# Mutating a minibinder against a DUF5611 domain-containing protein

Target, a DUF5611 domain-containing protein from Euryarchaeota: MKVSKAFYPTSCKHILGDSISEYKFKRGFKPETERIKNVLEEVFQVEPQNDGDKLVIQYGAIKELKAWVENKKLFVETRSDLSVKDQDVILDTNKKFRDFLEEATGYTAKERLKMAKKEVSGEEK

Starting binder, 66 residues: SMYDLIKKKLEEFPEETKEVVEYEKLDDEVIKKMADDPLMKKMLGDDGDITPEEFIFLIEIVLANQ

Co-folded model of the target and the binder:
Amino acid sequence: MKVSKAFYPTSCKHILGDSISEYKFKRGFKPETERIKNVLEEVFQVEPQNDGDKLVIQYGAIKELKAWVENKKLFVETRSDLSVKDQDVILDTNKKFRDFLEEATGYTAKERLKMAKKEVSGEEK
Amino acid sequence: SMYDLIKKKLEEFPEETKEVVEYEKLDDEVIKKMADDPLMKKMLGDDGDITPEEFIFLIEIVLANQ
């Protein structure tokens, strides 16, 4: 049983739609903010805003996407817009997010999945 | 079946999906309703070739539409 108490984190966390992930860069894909900005512009066809060192966009069913480079890794935080009902918008949003990660990191979704599974297996518990 | 695929993915991504499972109380009836949503087939497909973040995005949207 995961939820056992009324005051436990589900009520205190940004539950649905919130995500933060870190991604490694493939060799030849430089961990540079200006390059990430250019990839965001190219994929989403929007001009990112700055929030300090983080790049911020809104697109489709993503209410907010923040991207930044830290310790030579790409960090991406998303907040989904769960009120979006148009399935074509949802599918387009998903495709562009996948394209952004591939272009920014150099790894396909399948490659990133394999990398994540190895990291979890090595880190028991 | 789509129902079976959804169950398989929930088991495949247990840490990523646990909050959704707990918060949304994903029992068999809810999962069956999710399986009927056309978006599930469009994004999850027949073989379930999906990343955890894509799967979370998908099920959260589908649940919000119910």

The site combined hydrophobic target residues (Leu16, Leu82, Ile90, Leu91, Leu113) with polar and basic ones (Lys85, Gln87, Asn94, Arg98, Lys117). The binder met them with helices 1, 3 and 4 and nearby loops. All structures and binding outcomes here were computed predictions, not measurements.

## Design 1: Y23F and E24A

With Y23F and E24A, predicted binding suffered badly. Both original helix 1 residues had rested against target Leu16, and the mutant could not be placed reliably on the target. Alanine may have left that leucine less covered, but the two effects could not be separated.

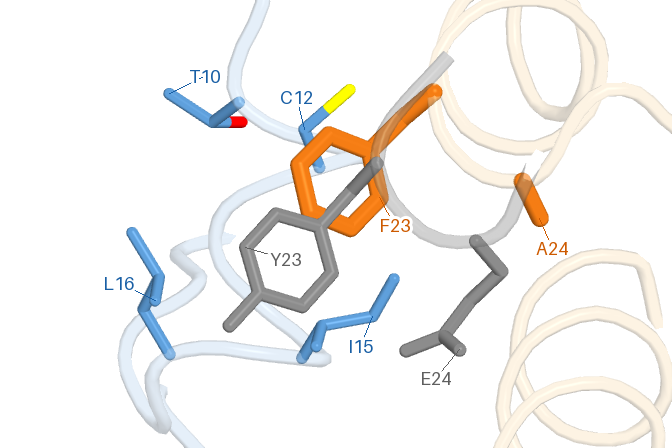
Y23F and E24A, with old side chains gray, new ones orange, and target residues including Cys12, Ile15 and Leu16 blue. These views use one predicted model apiece and draw its polar contacts as dashes; some don't hold up in repeat predictions, and the text doesn't count them.

## Design 2: Y23F and I61M

Against the starting binder, Y23F with I61M was predicted to bind far better, and it became the parent. Phe23 lost the contact with target Leu16. In helix 4, Ile61 had touched only target Ile90, whereas Met61 also reached Leu82 and Val84. The longer, flexible side chain probably filled this hydrophobic patch better, although I61M was not tested alone.

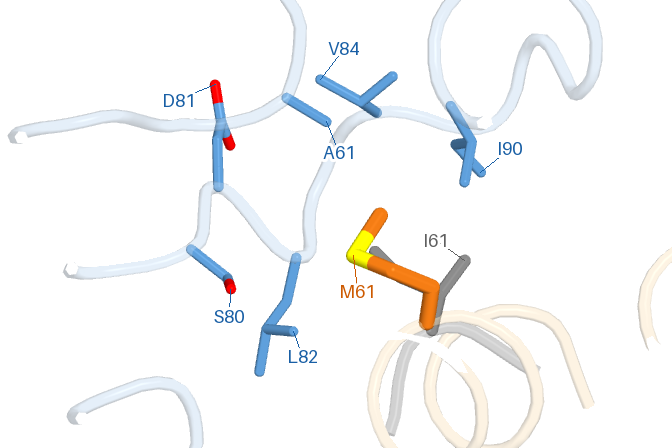
I61M beside target Leu82, Val84 and Ile90.

## Design 3: F23Y and E53I

The computed effect of F23Y with E53I was strongly unfavorable. Neither ring at binder position 23 held a steady contact. Glu53 in helix 4 had lain against target Tyr23 and hydrogen-bonded to it, while Ile53 touched target Phe97 instead. That new hydrophobic contact may have been too little compensation.

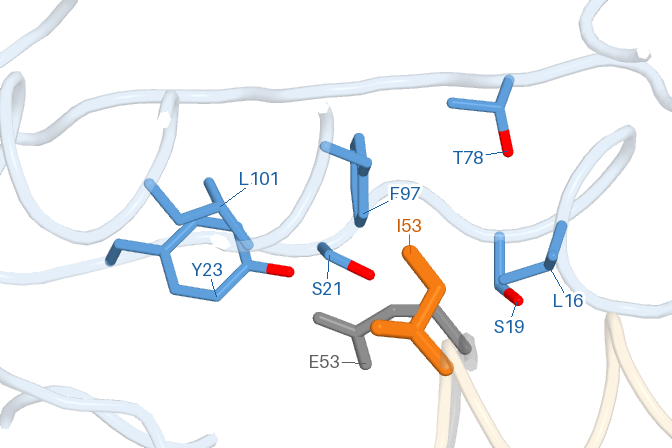
E53I near target Tyr23 and Phe97.

## Design 4: E54Y and E60D

Once E54Y and E60D were made, binding was expected to be far poorer, and no convincing complex emerged. In helix 4, Glu54 had contacted target Asn94 and formed a salt bridge with Arg98, while Glu60 had touched target Leu16 and hydrogen-bonded to the Gly17 backbone. Tyrosine removed a charge, and aspartate may have been too short to reach that backbone.

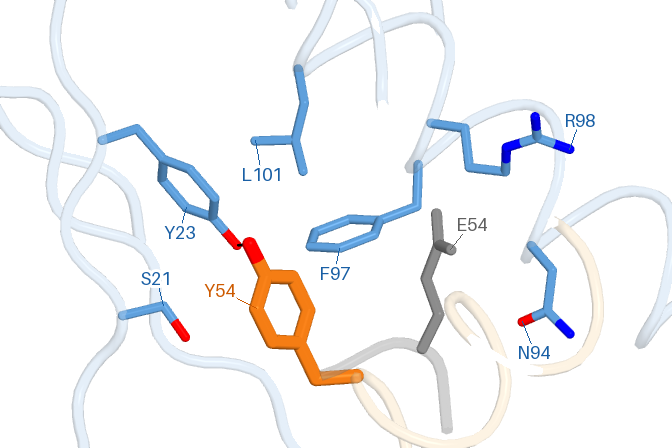
E54Y near target Asn94, Phe97 and Arg98.

## Design 5: P14K, V20I and D37N

The P14K, V20I and D37N variant showed better predicted binding and became the parent, retaining Y23F and I61M. In helix 1, Ile20 reached target Leu16, which the smaller valine had not, and position 14 stayed out of steady contact. Loop residue Asn37 kept aspartate's hydrogen bond to target Gln87.

Elsewhere, binder Pro52 picked up target Leu113, and binder Lys42 and Asn65 regained hydrogen bonds to target Gln87 and Lys85, respectively. The added packing plausibly helped, but no single mutation could be credited.

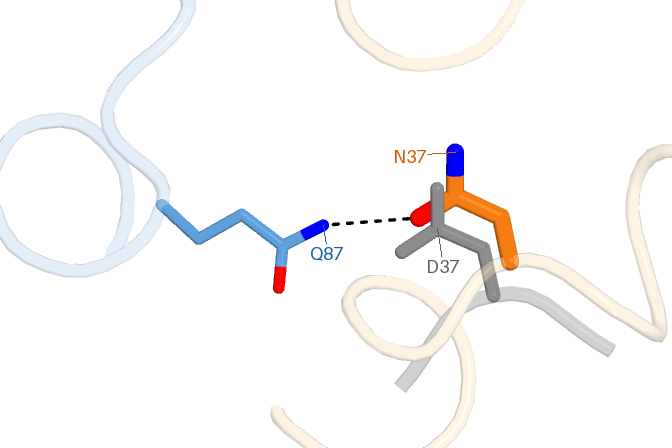
D37N beside target Gln87.

## Design 6: P52T, F57I and N65E

Modelled binding fell sharply with P52T, F57I and N65E, leaving no dependable pose. Along helix 4, Pro52 had touched target Leu113, Phe57 had nestled among target Ala61, Ser80, Ile90 and Asn94, and Asn65 had hydrogen-bonded to target Lys85 and the Val84 backbone. Isoleucine may have underfilled the ring's space, and glutamate lacked asparagine's side-chain hydrogen-bond donor.

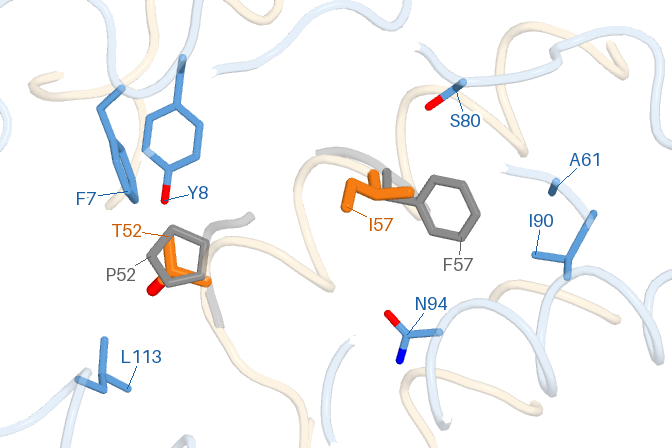
F57I and P52T, overlaid on the parent's pose, near target Ala61, Ile90 and Leu113.

## Design 7: I50Q, T51V and A64L

Compared with the parent, I50Q, T51V and A64L gave much worse predicted binding and an uncertain placement. In the loop, Ile50 had only grazed target Arg98 and Leu113, while Thr51 had rested on target Ala109. Ala64 in helix 4 had sat against target Leu82, its backbone hydrogen-bonded to Lys85. Leucine may have crowded that close approach.

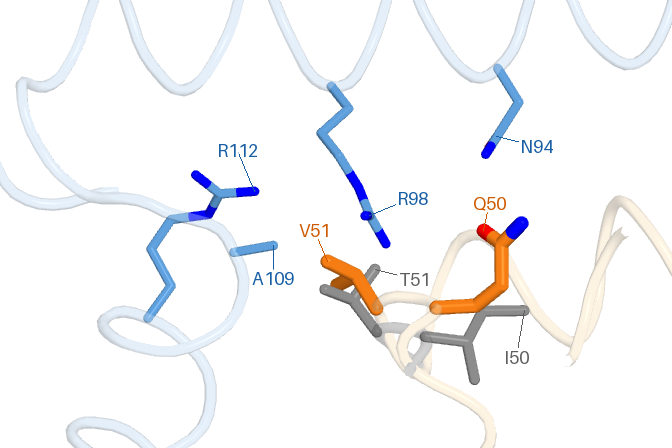
T51V and I50Q, overlaid on the parent's pose, near target Arg98 and Ala109.

## Design 8: T51D and E54Y

T51D with E54Y had a very unfavorable predicted effect, and no clear binding mode remained. The pair replaced the threonine touching target Ala109 and the glutamate paired with target Arg98. E54Y had now fared badly with two different partners, which suggested, without proving, that the salt bridge mattered.

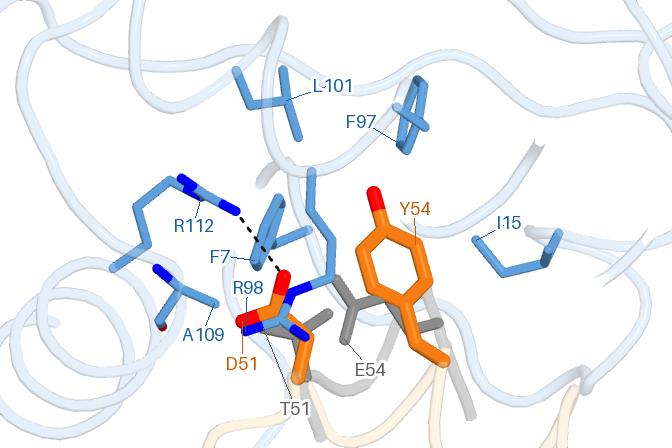
E54Y and T51D near target Arg98, Ala109 and Arg112.

## Design 9: E19L, E53W and L63Y

With E19L, E53W and L63Y in place, binding was expected to be comparable, so the parent stayed. Trp53 gave up the hydrogen bond to target Tyr23 but lay against Ile62, Thr78 and Phe97 and hydrogen-bonded to Thr78. In helix 1, Leu19 traded a glancing contact with target Tyr8 for packing against Pro9. In helix 4, Tyr63 lost leucine's faint contact with target Lys13.

The binder also shifted. Its Phe57 gained target Thr93, while its Lys42 and Asp49 lost hydrogen bonds and its Pro52 left target Leu113. Gains and losses apparently cancelled.

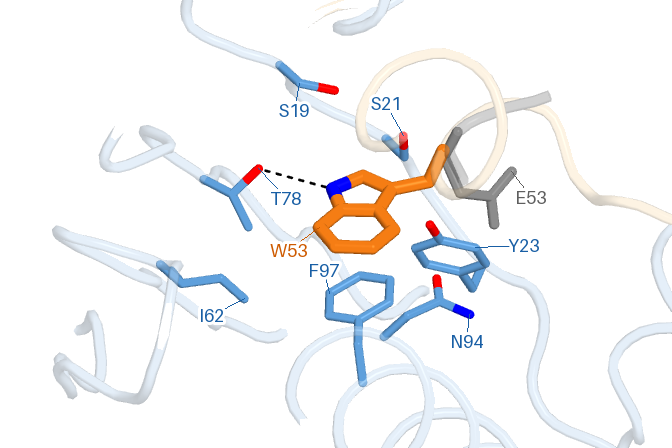
E53W among target Tyr23, Ile62, Thr78 and Phe97.

## Design 10: F23I, P52Y and N65Y

The F23I, P52Y and N65Y variant showed far poorer computed binding and could not be positioned with confidence. Binder Phe23 had merely brushed target Cys12, so the tyrosines were likelier causes. They added bulk where Pro52 had met target Leu113 and where Asn65 had hydrogen-bonded to target Val84 and Lys85.

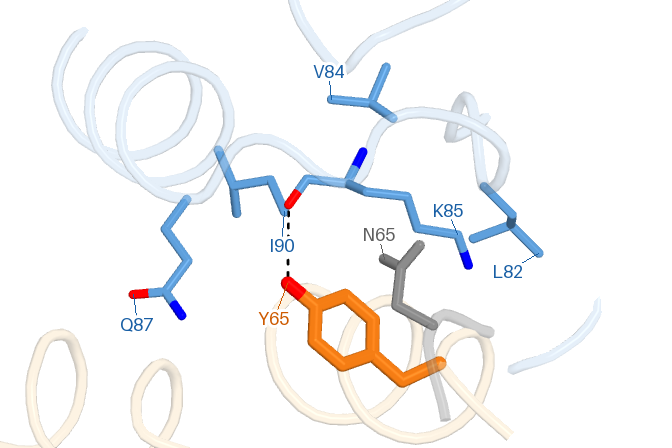
N65Y near target Val84, Lys85 and Gln87.

## Design 11: E19A, E24Q and L63G

Predicted binding suffered with E19A, E24Q and L63G. Gln24 did not keep glutamate's contact with target Leu16, and Ala19 and Gly63 lost marginal contacts with target Tyr8 and Lys13. Binder Lys42 also lost its hydrogen bond to target Gln87. Glycine, a poor helix former, may additionally have loosened helix 4.

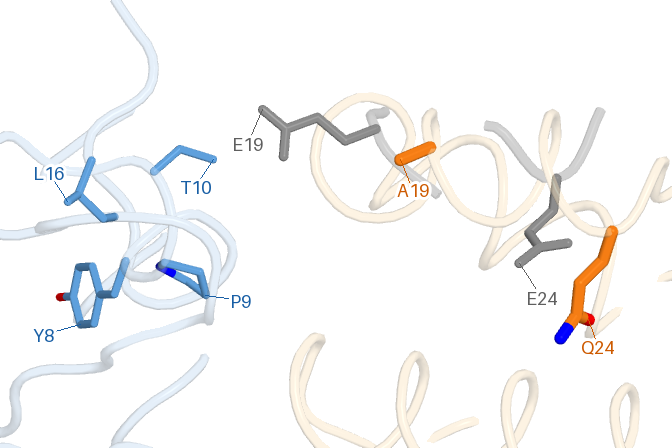
E19A and E24Q near target Tyr8 and Leu16.

## Design 12: I56K and F57S

Relative to the parent, I56K with F57S came out far worse in predicted binding, without a trustworthy pose. Binder Ile56 had made no lasting target contact, whereas Phe57 had occupied the pocket around target Ala61 and Ile90. A small, polar serine probably left it empty, though lysine could also have disturbed the binder's own packing.

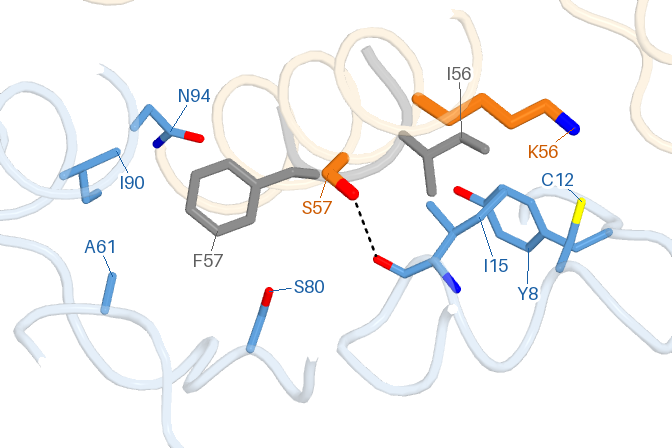
F57S and I56K near target Tyr8, Ala61, Ser80 and Ile90.

## Design 13: T51K, E54L and E60L

The modelled effect of T51K, E54L and E60L was heavily unfavorable, and the complex was poorly defined. Leucine could reproduce neither Glu54's salt bridge to target Arg98 nor Glu60's hydrogen bonds to target Ser80 and the Gly17 backbone. Lys51 also replaced the threonine on target Ala109 with a positive charge, perhaps unwelcome in that basic region.

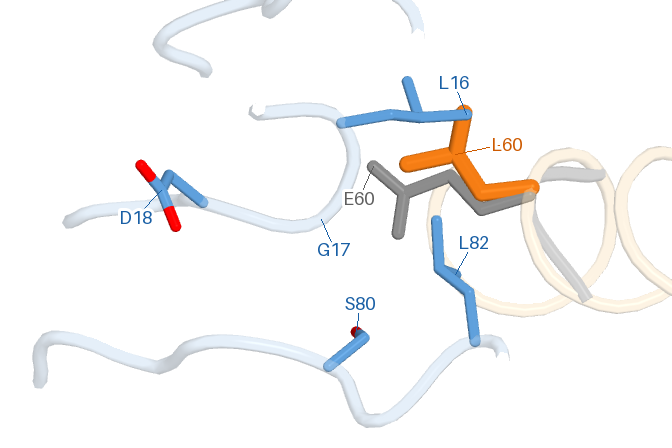
E60L, overlaid on the parent's pose, near target Gly17 and Ser80.

## Design 14: E53L and I56Y

After E53L and I56Y, binding was expected to be much poorer. Leu53 exchanged the hydrogen bond to target Tyr23 for contact with Phe97, and Tyr56, like isoleucine, found no steady partner. The binder moved, losing its packing against target Ala109 and Leu113 and a hydrogen bond to Gln87. Like Ile53, Leu53 lacked tryptophan's wider contacts, which may explain the difference, though the accompanying mutations differed too.

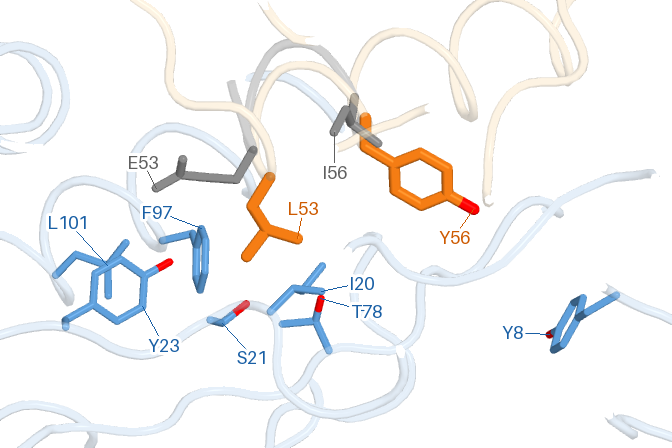
E53L and I56Y near target Tyr8, Tyr23 and Phe97.

## Design 15: E19D and F57D

The E19D and F57D variant showed far weaker predicted binding and no settled placement. Binder Glu19 had only skimmed target Tyr8. The likelier problem was swapping Phe57's ring for a short, charged side chain, costly to bury beside target Ala61 and Ile90.

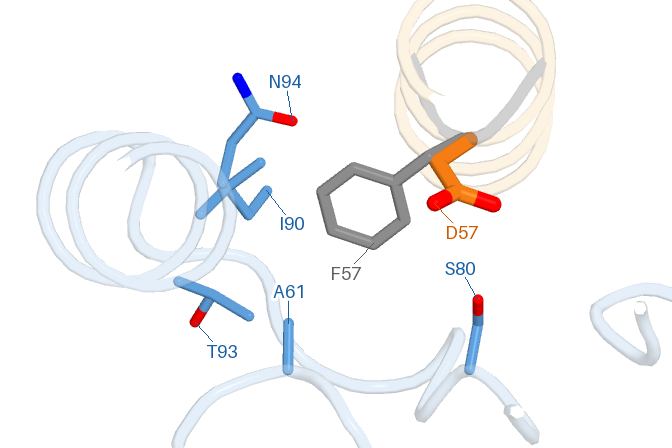
F57D, overlaid on the parent's pose, among target Ala61, Ser80, Ile90 and Asn94.

## Design 16: E19D, D49K and M61I

With E19D, D49K and M61I, computed binding dropped steeply and the pose became unreliable. Binder Glu19 had been peripheral, but Met61 had spanned target Asp81, Leu82, Val84 and Ile90, a reach that isoleucine had lacked earlier. Loop residue Asp49 had made a backbone hydrogen bond with target Arg98, which might have repelled a lysine.

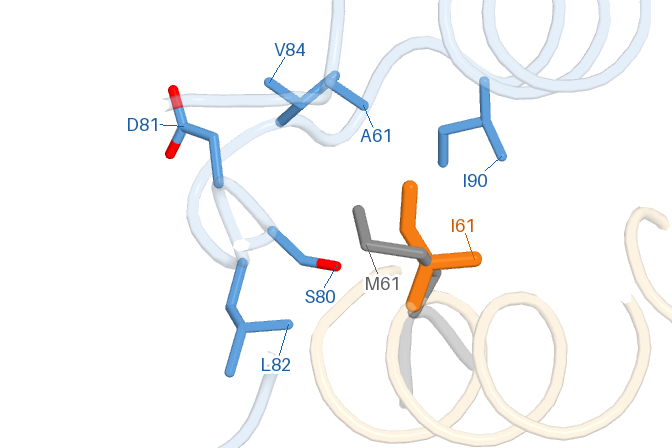
M61I, overlaid on the parent's pose, beside target Leu82, Val84 and Ile90.

## Design 17: E19M, E24L and E54M

Set against the parent, E19M, E24L and E54M gave far worse predicted binding and no credible complex. The glutamates had met target Tyr8 (faintly), Leu16, and Asn94 and Arg98, respectively. Losing the Arg98 salt bridge was again a plausible cause, as was reduced negative charge opposite a basic site.

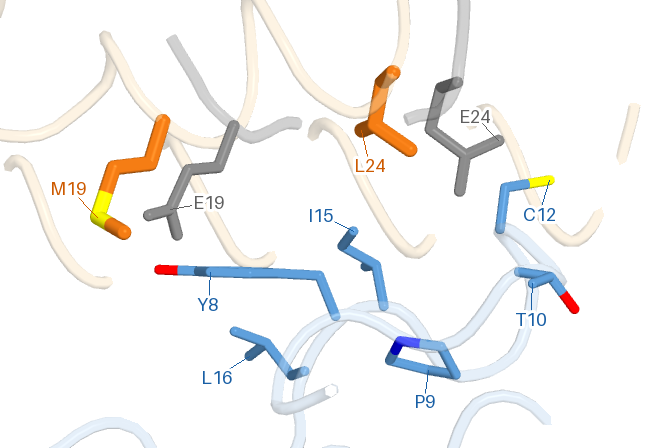
E19M and E24L near target Tyr8, Pro9 and Leu16.

## What the target wanted from a binder

Design 5 was the best overall. It carried P14K, V20I, Y23F, D37N and I61M, had a confidently modelled interface, and was predicted to bind far better than the start.

Final binder: SMYDLIKKKLEEFKEETKEIVEFEKLDDEVIKKMADNPLMKKMLGDDGDITPEEFIFLIEMVLANQ

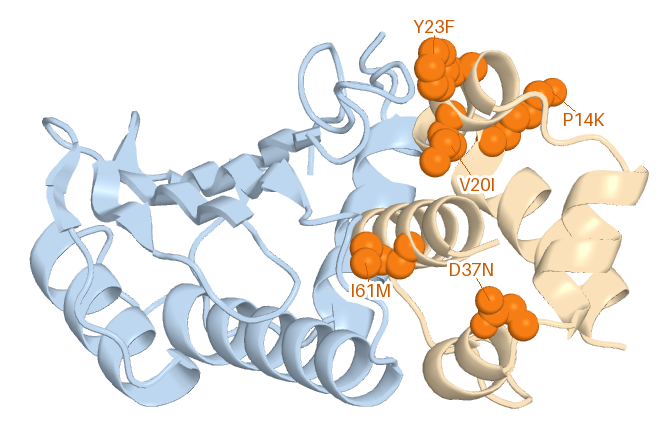
The final complex, with the target pale blue, the binder pale orange and the mutated side chains as orange spheres.

The predictions favored an interface built on binder helix 4, with aromatic Phe57 and long, flexible Met61 covering the patch around target Ile90. Around them, they favored Glu54 opposite target Arg98, Glu60 reaching target Gly17 and Ser80, a small Ala64, and Asn65 hydrogen-bonding to target Val84 and Lys85. Binder Ile20 and Glu24 covered target Leu16, while compact Thr51 and Pro52 met target Ala109 and Leu113. Binder Leu39 and Met43 lay against target Leu91 but were never varied.

Because mutations always came in groups, these preferences remained inferences. The predictions disfavored designs that shrank or charged binder position 57, removed the acid at 54, shortened or neutralized 60, or added bulk at 52, 64 or 65. At 53, they favored designs with a side chain able to hydrogen-bond, glutamate or tryptophan, over those with a purely aliphatic one.